Researcher: The target is a Streptomyces acyl carrier protein: MSAQDLDPRTLDAMVKEILALRLRVAPDQLSDAFTLEDLGMDSLLLAESLTALETRFDVVIDPVRFAERLTPSLSLGALISELAAQIGAAR

The starting antibody Fv, numbered sequentially along each chain, is: VH: EVQLVQSGAEVKKPGASVKVSCKASGYTFTIHAMHWVRQAPGQGLEWIGGIIIYLGATVYRRKFQGRVTMTADTSTSTVYMELSSLRSEDTAVYYCAREHSGTELDVWGQGTLVTVSS VL: DVQVTQSPSSLSASVGDRVTITCRSSQSLKRPLRKAGVSWYLHKPGKAPQLLIYEASSRASGVPDRFSGSGSGTDFTLTISSLQPEDFATYYCMQLGFFSATFGQGTKVEIK

The predicted pose of the binder on its target:
């Protein structure tokens, strides 16, 4: 990965863009305050999203690390932050 | 073709355990959650729980918490449900069912009759 | 926990009749950005349940046009526009969440 990938806001935005694609919505329609329940998150959507992120960033995302935190009330913002943190650490 | 093939019928005594298998084929096993549903004689469909295979996470209906364990073996594409401390009211047909897109169970196994009798 | 309640518990009908079954959830199933709602299943003794409708109104692959679903929020309906001999069965609505699933009590559709 190049030094040009150092923008932390850009990584969060890229994660959000990939999640929005899987939800079939524009990223600006997603509020970080939406919960997983609000989003209608399901196991297939989550698994496909994680796979897309692993492929896009050439990393391994550890689902066990955050599986206990996955509740209906978890916010999209918290999910994005966890995913971006794992991607950033693996790079 | 997507298929779920379950293990054969079981006869058990009260207090025993049963482990039912569900072998999946025709799709990417790990990205779909698997659910278990039963129907006792004269009763409706009852959700037991599910396993989110990619996450290694299980969720059980509270009624079964402590008596049920669901596991998956990715090398054989097989999900297992074990129910312990069996009672006569656990006599039922047990189904595995694949979650497709978060509102539906689209593919079902053929069912496994578990009979608990003294 | 989200509960779903069906009505009626049973009904008698003739071939060709229009049949309507309702399902009410204890909490709204609406989503801000995604279609949501109950799914509907047909179940006959000795056979596995069969998915008919998902996301309140979408027909599953291979399901005949006579089956339709409607509703949003808490109130959902399955309609069979012209009952056929193979449609005599028990019908279930189901709510599926990320962390739970709940079936209705079932509606038995019997031949008159």

Modeller: All structures and binding outcomes here are predictions, with no experimental measurements behind them.

Researcher: How does VL P32H/R34K rank against the starting design?

Modeller: In CDR-L1, P32 rests against target F34 and D38, while R34 hydrogen-bonds to the target's G40 backbone and forms a salt bridge with D42. Predicted binding ranks far below the start. No reliable complex emerges. Lysine keeps the charge but may miss arginine's hydrogen-bond geometry, though either replacement could be responsible.

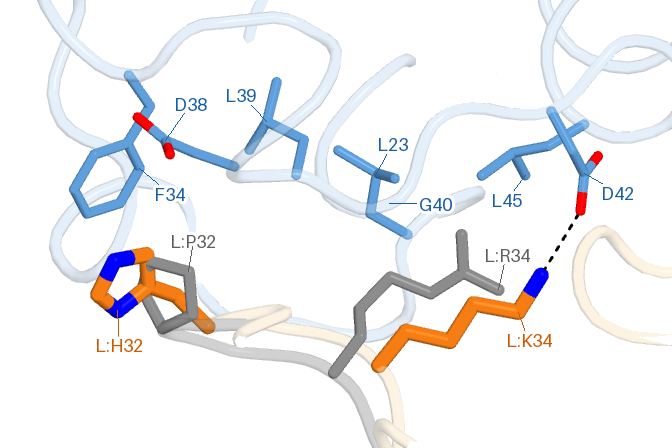
VL P32H/R34K, with old side chains gray, new ones orange, and target residues including F34, D38, G40 and D42 blue. These views use one predicted model apiece and draw its polar contacts as dashes; only those that persist from model to model count as bonds in the text.

Researcher: Suppose VH A33V/S101R is introduced. What happens to binding?

Modeller: The backbone of A33 in CDR-H1 hydrogen-bonds to target S43, and S101 in CDR-H3 grazes target D42. Binding is expected to weaken greatly. The pose is uncertain, but larger side chains may crowd this patch, even with arginine's charge complementing the aspartate.

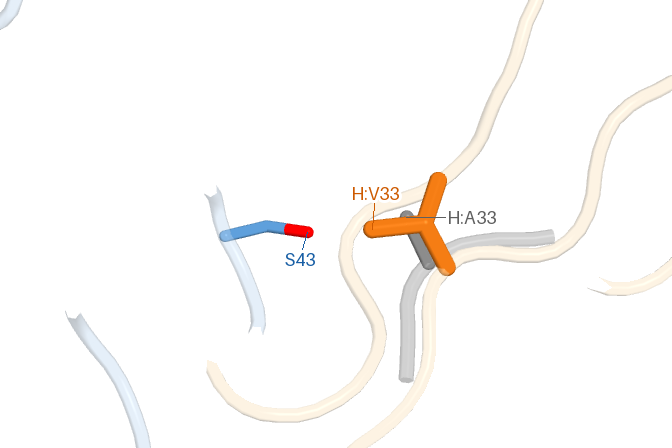
VH A33V beside target S43.

Researcher: Is VH S101N alone an improvement?

Modeller: It replaces the serine that brushes target D42, and the prediction is a large step backward. There is no dependable pose, and so faint a contact does not explain the loss. The loop may need a small residue here.

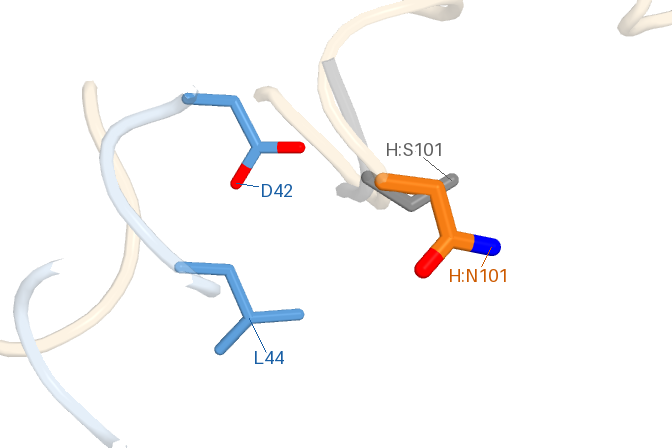
VH S101N near target D42 and L44.

Researcher: Would VH I31N with VL R31H be worth keeping?

Modeller: VH I31, in CDR-H1, lies against target L44 and A47. VL R31, in CDR-L1, hydrogen-bonds to the target's E37 backbone and touches D38 and G40. No, predicted binding declines sharply, leaving no credible pose. Shorter, mostly neutral histidine may suit that acidic stretch poorly, but this variant cannot separate the replacements.

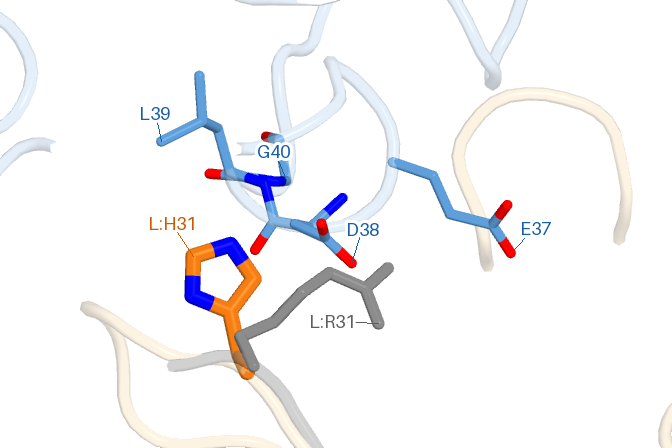
VL R31H with target E37, D38, L39 and G40.

Researcher: Does VL P32I/F99D make the association less stable?

Modeller: P32 meets target F34 and D38, and F99 in CDR-L3 covers target L70, T71 and P72. Yes, the modelled association is far less stable. New contacts cannot be assigned. Losing proline may loosen CDR-L1, and aspartate would bring charge to a largely nonpolar patch.

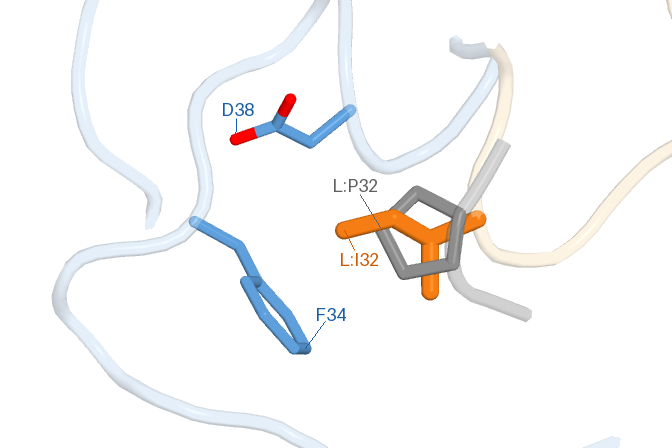
VL P32I beside target F34 and D38.

Researcher: Where does VH A33L/G102I rank?

Modeller: Both original residues make backbone hydrogen bonds, A33 to target S43 and G102, in CDR-H3, to target D42. Predicted binding falls far below the start, still the best design so far. No trustworthy pose results; added bulk plausibly prevents the close approach those bonds need.

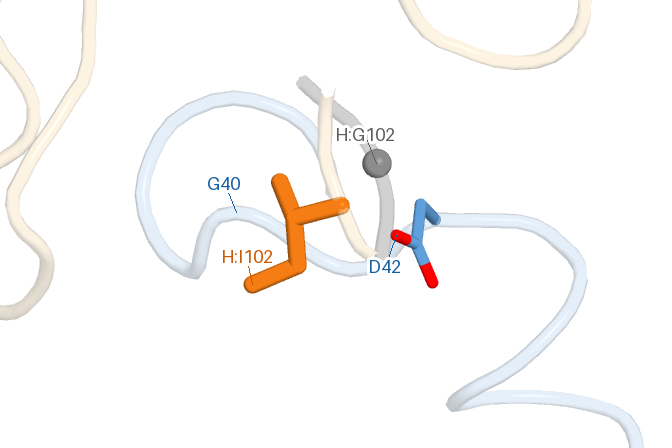
VH G102I near target G40 and D42.

Researcher: Suppose VH I31N goes in by itself. What happens?

Modeller: This removes the isoleucine against target L44 and A47. Predicted binding improves, making this the best design so far. N31 still touches target L44 and makes backbone hydrogen bonds with S43 and L44, although VH I52 loses its contact with target S43. Asparagine may let the loop settle against the start of that helix. The result also points to VL R31H as the likely problem in the earlier pair.

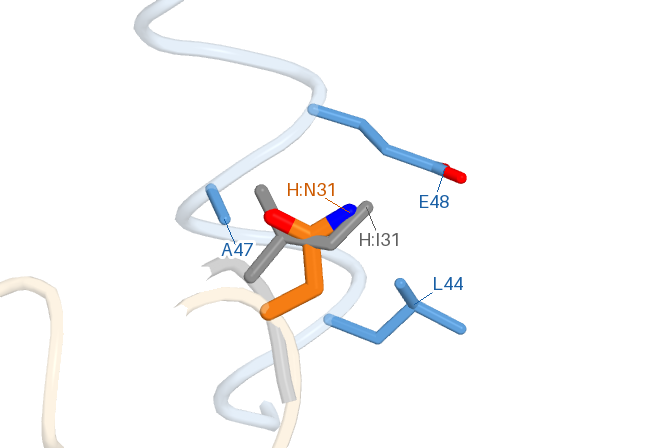
VH I31N with target L44, A47 and E48.

Researcher: With that carried forward, is VH E99N with VL P32N an improvement?

Modeller: VH E99, in CDR-H3, now only skims target D42 and S43, while VL P32 sits against target F34 and D38. No, it is a large predicted setback, with no convincing pose. Proline's rigidity and nonpolar ring may matter, but its replacement again has a partner that could share the blame.

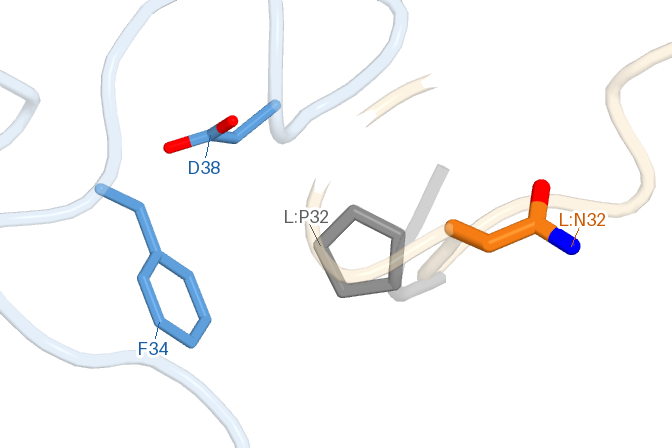
VL P32N beside target F34 and D38.

Researcher: If VL P32A/F98R is adopted, is it worth keeping?

Modeller: P32 contacts target F34 and D38, and F98 in CDR-L3 leans on target M41 and D42. No, computed binding drops steeply. The arrangement is unresolved, but removing both rings may cost packing that a positive charge cannot repay.

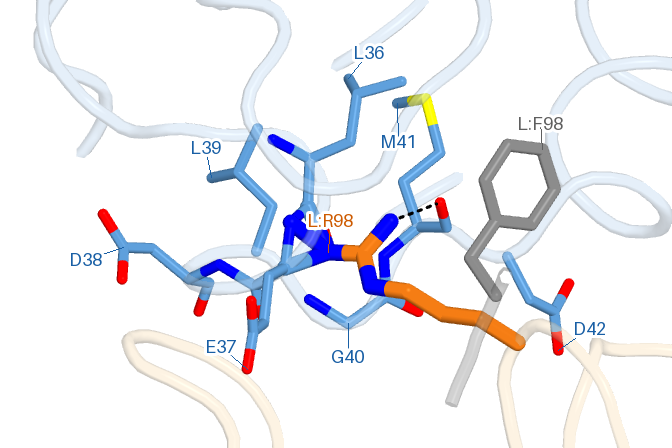
VL F98R with the target stretch from L36 to D42.

Researcher: Does VH N31E destabilize the association?

Modeller: N31 has backbone hydrogen bonds with target S43 and L44 and nestles against L44. Yes, predicted stability is much lower, and no reliable pose remains. Unlike isoleucine or asparagine, glutamate carries a negative charge, which this acidic target may repel.

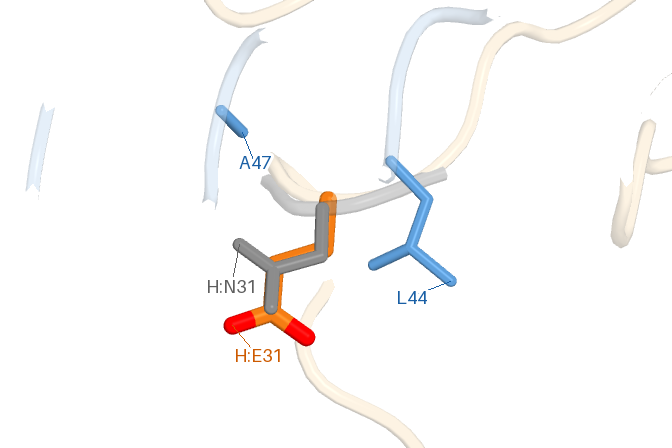
VH N31E near target L44 and A47.

Researcher: How does VL G97R/F98L rank against the best design so far?

Modeller: In CDR-L3, G97 has no persistent target contact, and F98 touches target M41 and D42. Predicted binding ranks far above the reference, so both replacements carry forward. R97 forms a salt bridge with target E37, L98 meets target E37 and P72, and VL F99 gains target D42 and S43. VH A33 loses its bond to target S43, and VL L33 leaves target V25. Charge pairing or a reseated loop could explain the gain, but neither replacement is isolated.

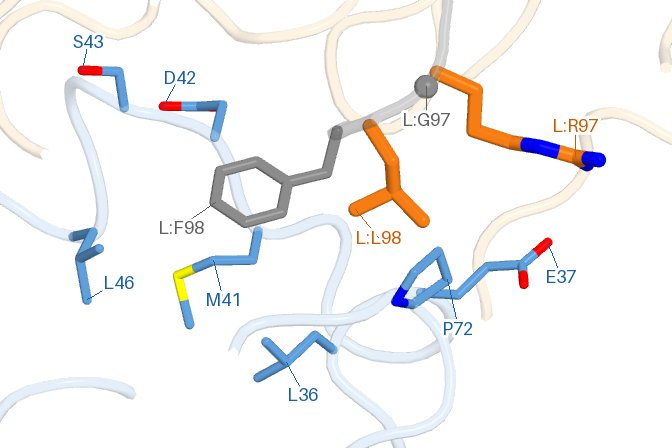
VL G97R/F98L with target residues including E37, M41, D42 and P72.

Researcher: Suppose VH L55Q/S101N is added. What happens to binding?

Modeller: L55 in CDR-H2 sits among target L46, P63, A67 and L70, while S101 lightly touches target D42. Binding is predicted to weaken greatly, without a dependable pose. Polar glutamine probably suits that hydrophobic patch poorly, but S101N is damaging alone in the starting design and could account for the loss.

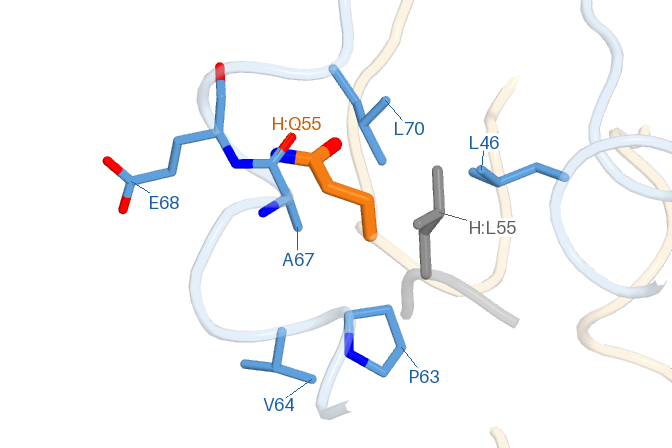
VH L55Q among target residues including L46, P63, A67 and L70.

Researcher: Is VH Y54I with VL L98F an improvement?

Modeller: VH Y54, in CDR-H2, spans target L46, A47, L50 and P63, and VL L98 touches target E37 and P72. Yes, it is a predicted improvement and becomes the best design so far. I54 keeps only target A47, while the restored F98 reaches target L36, L70, T71 and P72. VL L33 regains target V25, and VL R97 adds packing against target E37. The aromatic ring may fill its patch better than leucine, though the two replacements' shares are unknown.

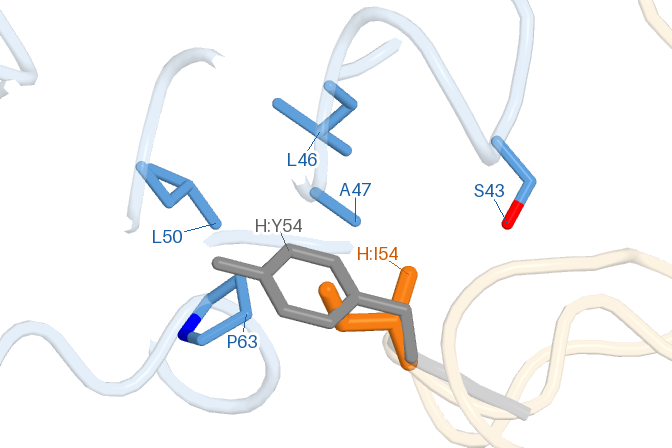
VH Y54I with target S43, L46, A47, L50 and P63.

Researcher: Would VL R97Y be worth keeping?

Modeller: R97 lies against target E37 and forms a salt bridge with it. Not especially; predicted binding barely changes, so arginine stays. Tyrosine makes no lasting contact. Elsewhere, VH I54 gains target P63, VH G102 hydrogen-bonds to target D42, VL L33 trades target V25 for L39, and VL R31 loses target G40. These shifts may compensate, and the salt bridge appears dispensable.

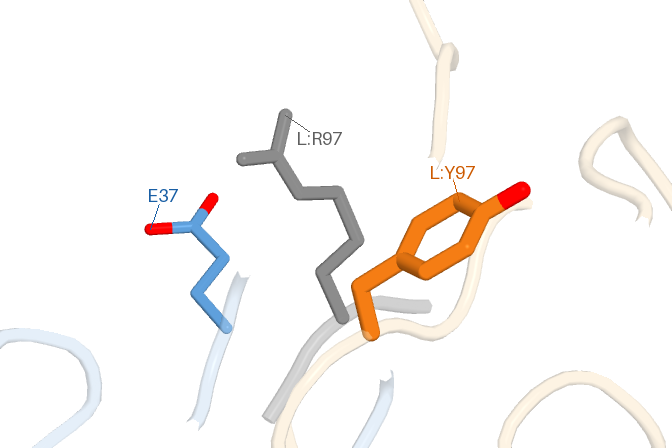
VL R97Y beside target E37.

Researcher: Does VL V38I/F98I make the association less stable?

Modeller: V38 in CDR-L1 has no consistent target contact, while F98 covers target L36, L70, T71 and P72. Yes, the modelled association is less stable, so neither is kept. VL I38 also stays clear of the target, and I98 touches target L36, M41 and P72. Despite some gains elsewhere, VL F99 loses target D42 and S43, and VL L33 loses target V25. Isoleucine may cover the patch less well than phenylalanine, although V38I could act indirectly.

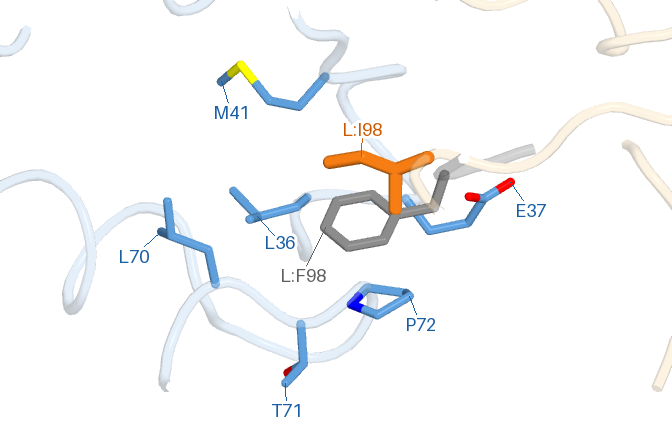
VL F98I with target residues including L36, M41, L70 and P72.

Researcher: Which design is best overall?

Modeller: The one carrying VH I31N/Y54I and VL G97R, predicted to bind far better than the start: VH: EVQLVQSGAEVKKPGASVKVSCKASGYTFTNHAMHWVRQAPGQGLEWIGGIIIILGATVYRRKFQGRVTMTADTSTSTVYMELSSLRSEDTAVYYCAREHSGTELDVWGQGTLVTVSS VL: DVQVTQSPSSLSASVGDRVTITCRSSQSLKRPLRKAGVSWYLHKPGKAPQLLIYEASSRASGVPDRFSGSGSGTDFTLTISSLQPEDFATYYCMQLRFFSATFGQGTKVEIK

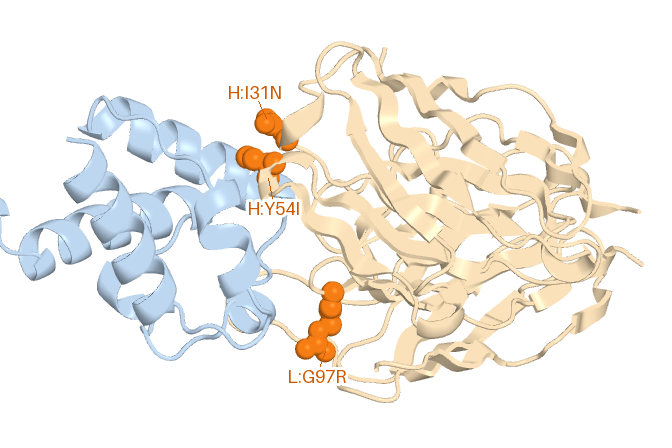
The whole final complex, with the target pale blue, the binder pale orange and side chains that differ from the start as orange spheres.

Researcher: What does this target want from a binder?

Modeller: The predictions favor neutral asparagine at VH 31, with backbone hydrogen bonds to target S43 and L44. Nearby, they favor nonpolar VH I54 against target A47 and VH L55 among target L46, P63, A67 and L70.

In VL, the favored design sets aromatic F98 against target L36 and L70 to P72, and F99 against target D42 and S43. VL P32 and L33 cover target F34, while VL R31 and R34 meet the acidic stretch around target G40, with R34 pairing with D42. VL R97 pairs with target E37, though tyrosine does about as well.

The predictions argue most directly against glutamate at VH 31 and asparagine at VH 101. On evidence from paired replacements only, they also discourage bulk at VH 33 and 102, polarity at VH 55, charge at VL 98 and 99, and replacing VL R31, P32 or R34.